User: The target is a DUF2267 domain-containing protein from Alphaproteobacteria: MAHISLIDKSMHKTYSWLYEIEEHMGWDEGNEGRALSLLKSTLHRLRDNLLINDLAHFAAQLPVLVRGLLFEAWNPDHTPVKDRKHGEFLAAVLHGLPETHKNIDIEEGVKAIFKTLYYKIDPLEVEKLKKVLPDSIKVLLP

The starting design is a 79-residue minibinder: EKKYVIYAELISRKVGEEWLVSLDLSLSDKKTGEIIGRKRIRKEFPPNSKEAKELEKKLRNYIKELAEELKDVEVVEVQ

Predicted starting complex, target first:
């Protein structure tokens, strides 16, 4: 079987993010599915809180497969949502998880995703994202 | 005709008030794509640390050495 280098690099890059999430959560190997669902749900609620230009800027910083996850099932007619309290954001992220993954400290989970962003993309670009997020979400970033 | 691929991701940049140097390696079977193993070398340093620059240089050389020494292994750097 021949491997296409771009596709293979993209898969590795995606797994590298999942491993980083496991590290920040203190999860053992084999939790990639949990990490993936947490990543996807968090990115979806972040996306839904952003104006389209800010979303485009953020998306440009992501590896290609993670960017694909960001835009899955996006309905721009309903954005931006306005999460006025961080609990509203957290509840939405928790709701987006498969039932078998909901046994989690969701605030810890979301903070781990934001920490992963700081480790995996340019921290200056994460600071730009922070500036355009609602105050209710900013408290979850380091 | 390589049997294995090592994906190497080296990060050296400021995170918070520290400088992060981190190398993530994953070993994959080239035919199946199965990840067989992984390894991480990671250390944080004060800002402007000479030790961080030296570790980064050592890790870059290590990646080159892997590519030269392992005959059945293709080494692919990932940004």
């Amino acid at each position: 079987m021949a491997h296409i280098s771009l596709i293979d690099k993209s898969m590795h890059k995606t797994y590298s993010w999942l491993y980083e999430i496991e590290e920040h959560m203190g999860w053992d190997e084999g939790n990639e599915g949990r990490a993936l669902s947490l990543l996807k749900s968090t990115l979806h609620r972040l996306r839904d809180n952003l104006l389209i230009n800010d979303l485009a800027h953020f998306a440009a910083q992501l590896p290609v497969l993670v960017r694909g996850l960001l835009f899955e099932a996006w309905n721009p007619d309903h954005t931006p949502v306005k999460d006025r309290k961080h609990g509203e954001f957290l509840a939405a992220v928790l709701h987006g998880l498969p039932e078998t993954h909901k046994n989690i400290d969701i605030e810890e989970g979301v903070k781990a995703i934001f920490k992963t962003l700081y480790y995996k993309i340019d921290p200056l670009e994460v600071e730009k994202l922070k500036k355009v997020l609602p105050d209710s979400i900013k408290v979850l970033l380091p | 005709e390589k049997k294995y691929v090592i994906y190497a991701e080296l990060i050296s940049r400021k995170v918070g008030e520290e400088w992060l140097v981190s190398l993530d390696l994953s070993l994959s079977d080239k035919k199946t794509g199965e990840i067989i193993g992984r390894k991480r070398i990671r250390k944080e340093f004060p800002p402007n640390s000479k030790e961080a620059k030296e570790l980064e240089k050592k890790l870059r050389n290590y990646i080159k050495e892997l590519a030269e020494e392992l005959k059945d292994v293709e080494v692919v750097e990932v940004q």

Where does it sit?

Expert: Its strands lie across a helical target surface that includes H12, K13, E20, Y119 and K120. All structures and binding effects here are computed and would need confirming by experiment. Each trial is compared with the reference, the best design so far.

User: Do the binder substitutions E9Q, R38D and V76Q improve affinity?

Expert: No, predicted affinity drops sharply. In the reference, binder E9 on strand 1 forms salt bridges with target K13 and K120, R38 pairs with target E29, and V76 rests against target K9. The variant has no reliable pose, but neutralizing E9 and placing an acid near target E29 probably spoil the charge pairing.

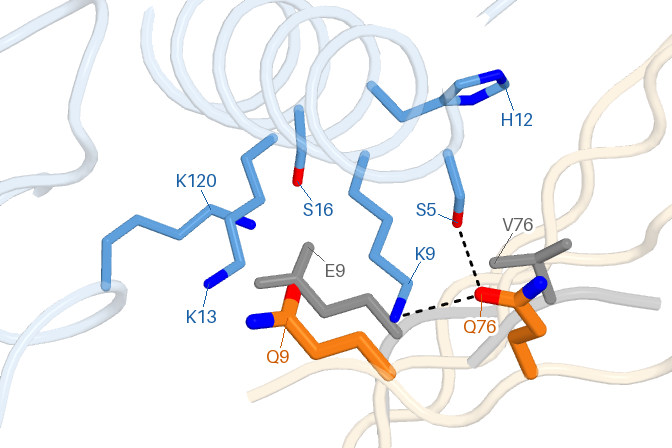
E9Q and V76Q are shown near target K9, K13, S16 and K120, with old side chains gray, new ones orange and target residues blue. These views use one predicted model apiece and draw its polar contacts as dashes; a bond that most other predictions lack is treated as absent in the text.

User: Is R13L with I35G an improvement on the reference?

Expert: No, it is a predicted step backward. Leucine on strand 1 still touches target P123 but cannot make arginine's hydrogen bonds to the target backbone at Y119 and I121. Glycine removes a loop contact with target Y15, so either loss could matter.

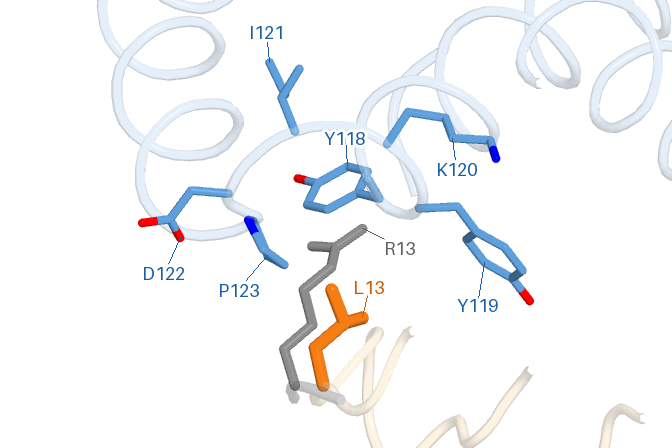
R13L is shown beside target Y119, I121 and P123.

User: Do Y7F and E9R hurt or help?

Expert: They hurt predicted binding. On strand 1, F7 keeps tyrosine's contact with target H12 and adds I4 and K9. However, binder R9 gives up glutamate's salt bridges and brings a positive charge beside target K120, which likely outweighs that packing.

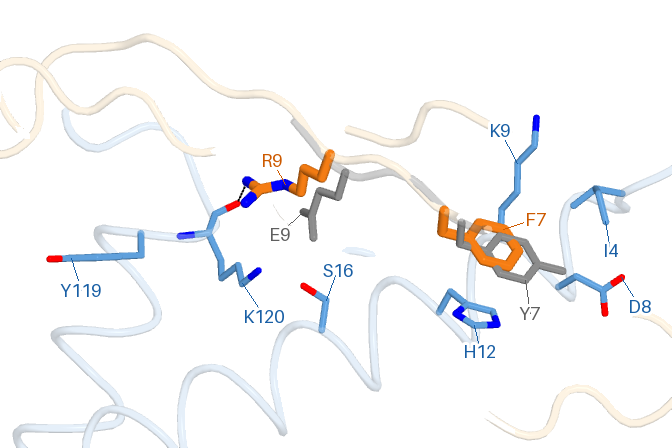
Y7F and E9R are shown with target I4, K9, H12 and K120.

User: Is K30A with R40Y a favourable change?

Expert: No, it is modelled as unfavourable. On strand 3, tyrosine replaces a salt bridge to target E20 with a hydrogen bond and packing, while binder R38 loses target E29. A new backbone hydrogen bond between binder loop residue A30 and target H3 apparently cannot compensate.

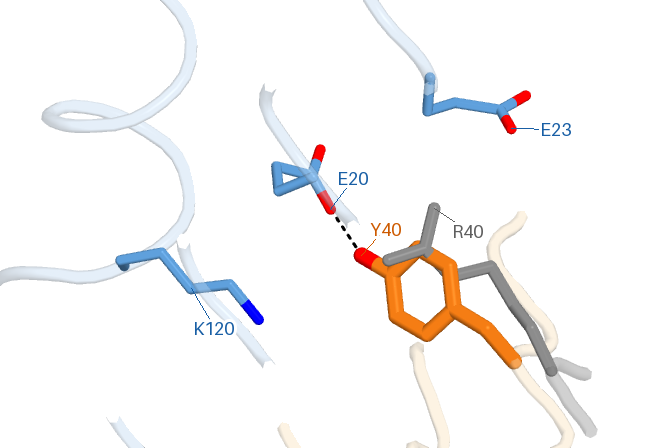
R40Y is shown near target E20, E23 and K120.

User: What do R13K and Q79N do to binding?

Expert: Predicted binding becomes stronger, and both enter the reference. Lysine keeps arginine's hydrogen bonds to the target backbone at Y119 and I121, extends them to Y118, and lies against Y119. Binder N79 retains the terminal backbone bond to target K13, making lysine the likelier contributor, though the trial cannot separate them.

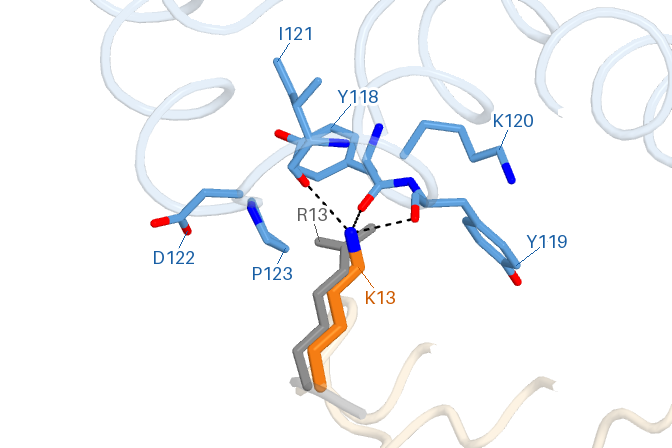
R13K is shown with target Y118, Y119, I121 and P123.

User: Does the K13F, S26T and E74D variant gain or lose affinity?

Expert: It loses predicted affinity. Phenylalanine covers target Y119 and P123 but lacks lysine's hydrogen bonds. On strand 2, T26 trades a hydrogen bond to target H12 for packing, while D74 on strand 4 only grazes target A2. The lost polar contacts probably explain the decline.

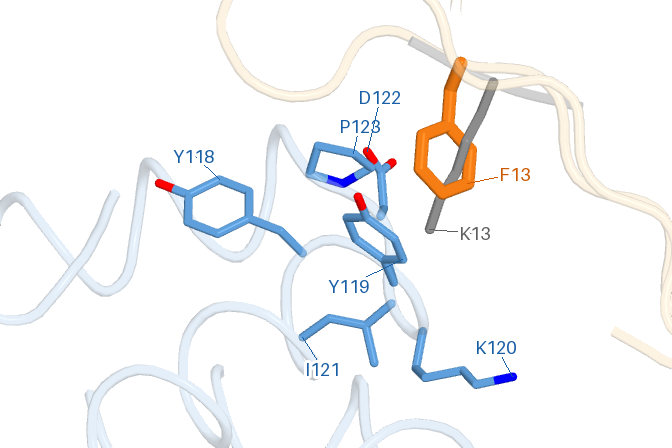
K13F is shown beside target Y118, Y119 and P123.

User: Do E9T and K13V improve affinity?

Expert: No, computed affinity falls steeply. Threonine loses glutamate's links to target K13, S16 and K120, and valine retains only target P123. Binder E44 also loses its hydrogen bond to target Y119. Short, uncharged side chains seem poorly suited to these strand 1 positions.

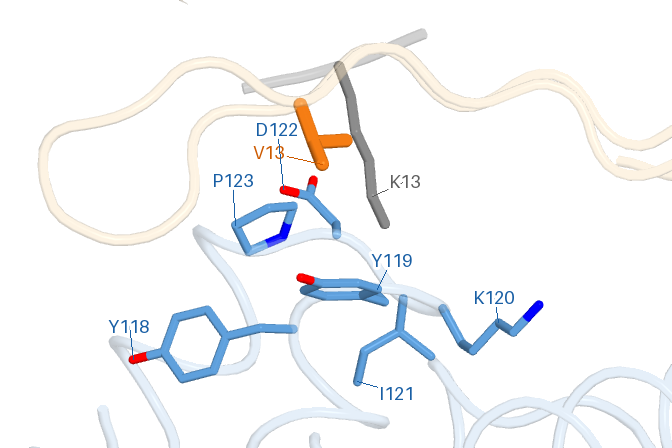
K13V is shown near target Y119, I121 and P123.

User: Is V15L with R38H better than the reference?

Expert: Yes, it is a predicted improvement, and both are kept. The longer leucine on strand 1 reaches target Y118 as well as Y119, and binder G16 gains a backbone hydrogen bond to Y118. Histidine on strand 3 stays against target Y19 and E29 but drops the salt bridge arginine makes to target E22 in this reference. Broader packing may outweigh that loss and the broken bridge between binder E9 and target K120.

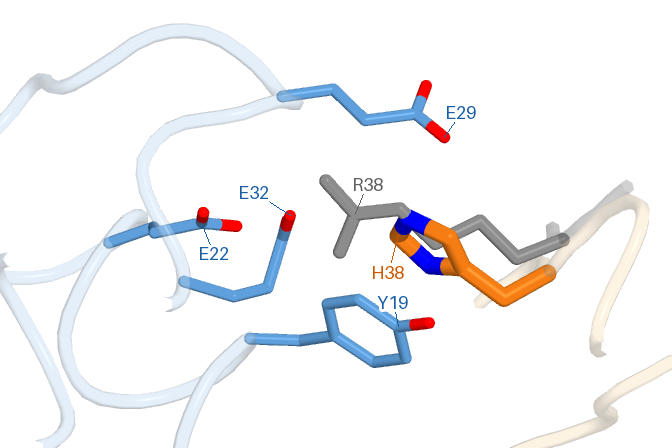
R38H is shown with target Y19, E22 and E29.

User: Do S26I, E68K and V78I help or hurt?

Expert: They help predicted binding, and all carry forward. Binder I26 exchanges a hydrogen bond to target H12 for packing across H12, S16 and Y19, while binder S28 takes over bonding to H12. Target K120 regains binder E9 but loses D24. In the binder's helix, position 68 stays off the interface, and loop residue I78 keeps target K9 and H12 but loses K13. The strand 2 packing is a plausible, unisolated cause.

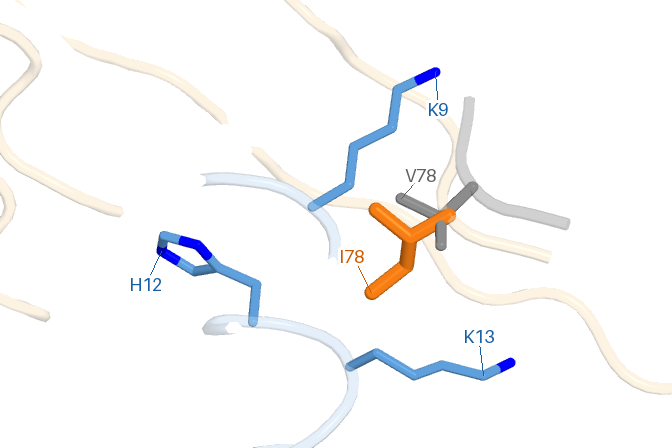
V78I is shown beside target K9, H12 and K13.

User: Are K14N and G16L favourable?

Expert: They are predicted to be neutral, so the reference stands. Binder position 14 only brushes target P123 either way. Leucine in the loop loses glycine's backbone bond to target Y118, and binder L15 loses some packing. The contacts do not explain why this costs so little.

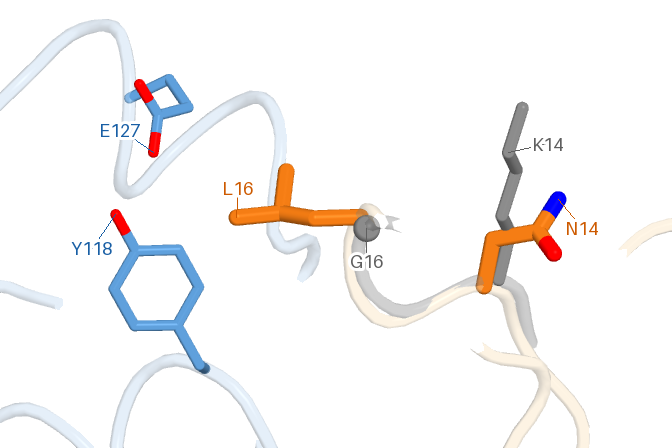
G16L and K14N are shown with target Y118 and E127.

User: What consequence do E9D and K13E have?

Expert: Modelled binding becomes much weaker. Aspartate preserves the contacts with target K13, S16 and K120. Binder E13, however, loses lysine's hydrogen bonds and keeps only target P123. It is the likelier culprit, since a carboxylate cannot donate hydrogen bonds to backbone carbonyls.

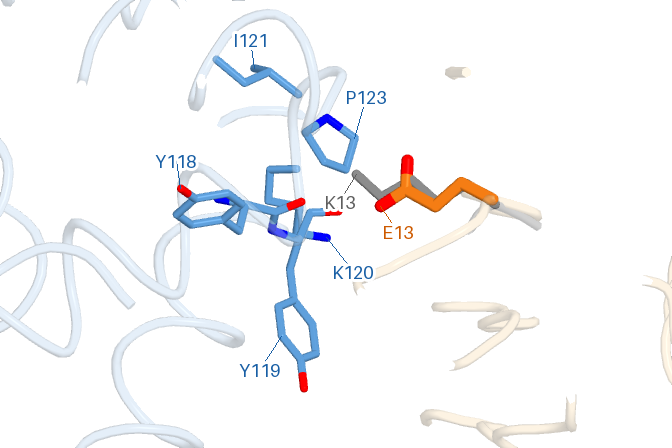
K13E is shown near target Y118, Y119, I121 and P123.

User: Is affinity gained or lost with E9M and E77D?

Expert: The variant is expected to lose affinity. Methionine lies against target K13 and S16 without glutamate's salt bridges or hydrogen bond, suggesting that packing alone is insufficient here. On strand 4, D77 gives up only a faint contact with target K9.

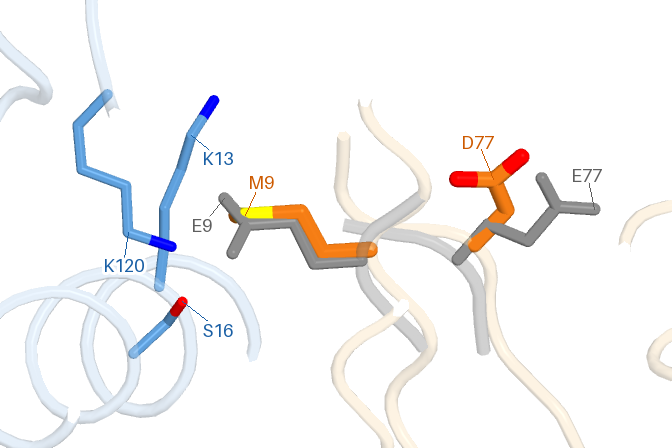
E9M and E77D are shown with target K13, S16 and K120.

User: Do Y7H, K13P and I35M raise affinity?

Expert: No, predicted affinity drops greatly. Proline removes lysine's hydrogen bonds to the target backbone and may distort strand 1, as nearby binder G16 also loses its bond to target Y118. Binder H7 loses target D8, whereas M35 keeps target H12 and Y15.

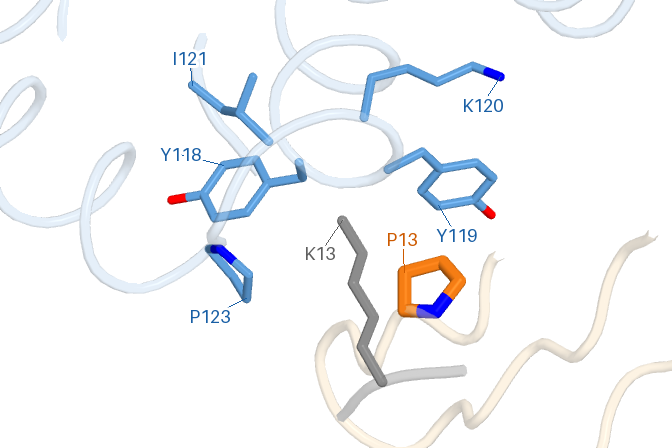
K13P is shown beside target Y118, Y119 and I121.

User: Does S28Q with E44W improve on the reference?

Expert: No, it is a large step backward in the predictions. On strand 2, Q28 preserves the hydrogen bond to target H12, although binder I35 loses contact there. On strand 3, tryptophan replaces a hydrogen bond to target Y119 with packing. Its bulk may fit poorly, but the contacts only partly explain such a drop.

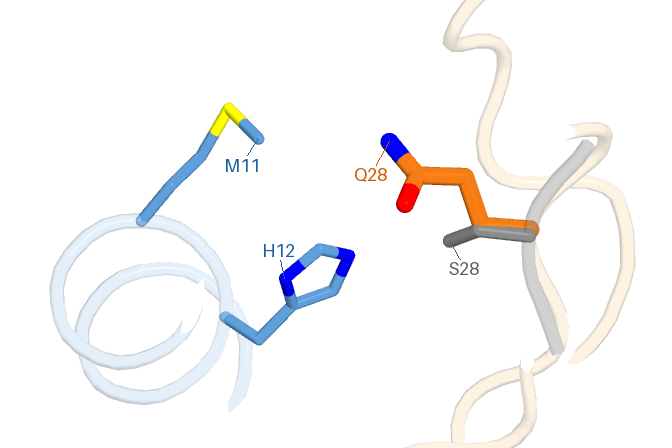
S28Q is shown near target M11 and H12.

User: Do E9K, I35F and N79Y hurt or help?

Expert: They hurt predicted binding badly. The variant cannot be placed reliably, so its contacts are unknown. In the reference, binder E9 pairs with target K13 and K120, which would probably repel a lysine. Aromatic rings might also disturb the loop positions, where I35 meets target H12 and Y15 and N79 skims target K13.

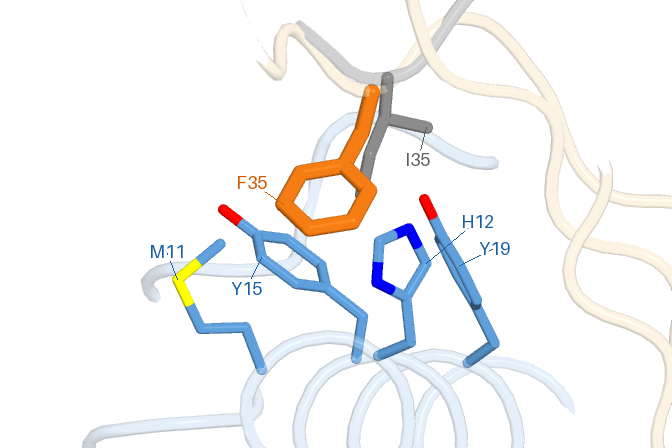
I35F is shown with target H12, Y15 and Y19.

User: Is G33K a favourable substitution?

Expert: Yes, it is computed to be favourable and joins the reference. Glycine in this loop hardly reaches target M11, whereas lysine lies against target D8 and forms a salt bridge with it. Binder V5, E74 and V76 also settle against target I4, suggesting that the charge pair steadies this edge of the interface.

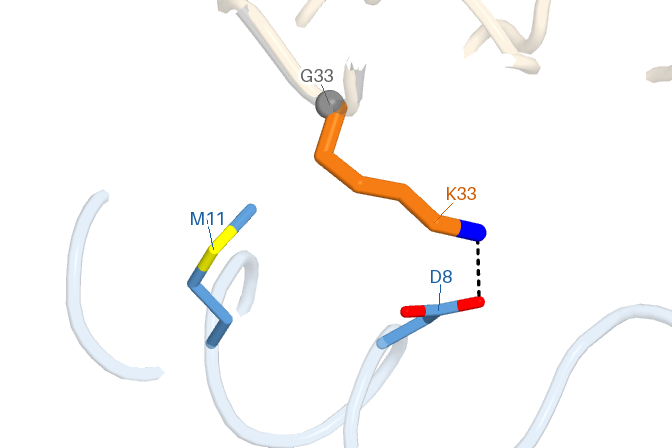
G33K is shown beside target D8 and M11.

User: How do E9V, R40L and N79S affect binding?

Expert: Predicted binding becomes far weaker, and no dependable pose emerges. Valine cannot reproduce glutamate's salt bridges to target K13 and K120, nor can leucine replace arginine's to target E20 and E23. These losses probably matter more than changing binder N79, a marginal contact.

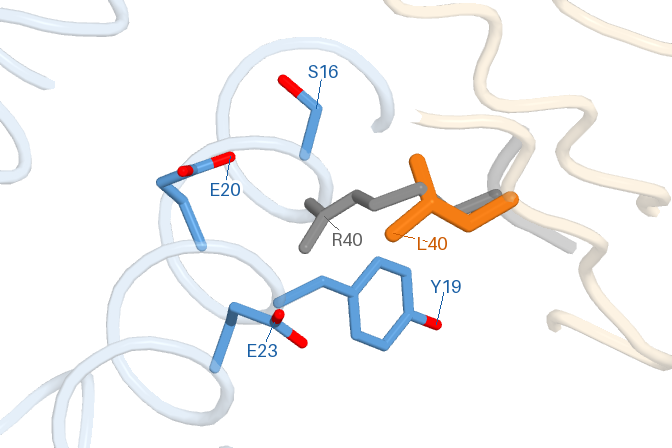
R40L is shown laid onto the earlier design's pose, near target Y19, E20 and E23.

User: Which design is best overall?

Expert: The design carrying R13K, V15L, S26I, G33K, R38H, E68K, V78I and Q79N is predicted to bind far better than the start, with a confidently modelled interface: EKKYVIYAELISKKLGEEWLVSLDLILSDKKTKEIIGHKRIRKEFPPNSKEAKELEKKLRNYIKELAKELKDVEVVEIN

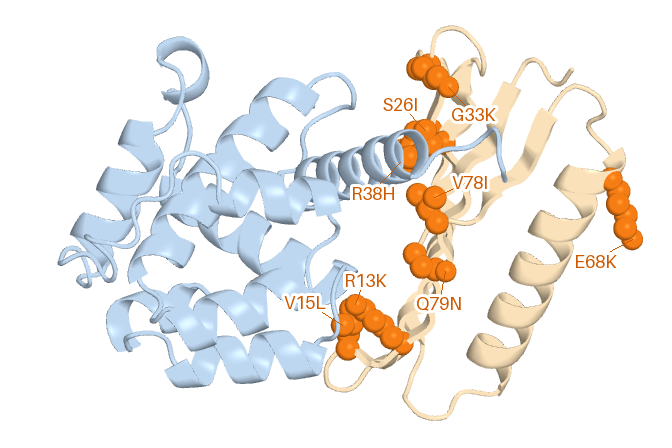
The whole final complex is shown with the target pale blue, the binder pale orange and side chains that differ from the start as orange spheres.

User: What does this target want from a binder?

Expert: The predictions favour an acid at binder position 9, facing target K13 and K120, and lysine at 13, donating hydrogen bonds to the target backbone at Y118, Y119 and I121. They also favour lysine at 33 beside target D8, and retain arginines at 40 and 42 by target E20 and glutamate at 44 by target Y119. Around these polar anchors, leucine at 15 covers target Y118 and Y119, isoleucine at 26 spans target H12 to Y19, and histidine at 38 meets target Y19 and E29.

They argue against neutral or positive residues at binder position 9, hydrophobic residues, acids or proline at 13, losing the charge at 40, and possibly bulk at 44. Only G33K is tested alone, so the other preferences are inferred from contacts and combined substitutions.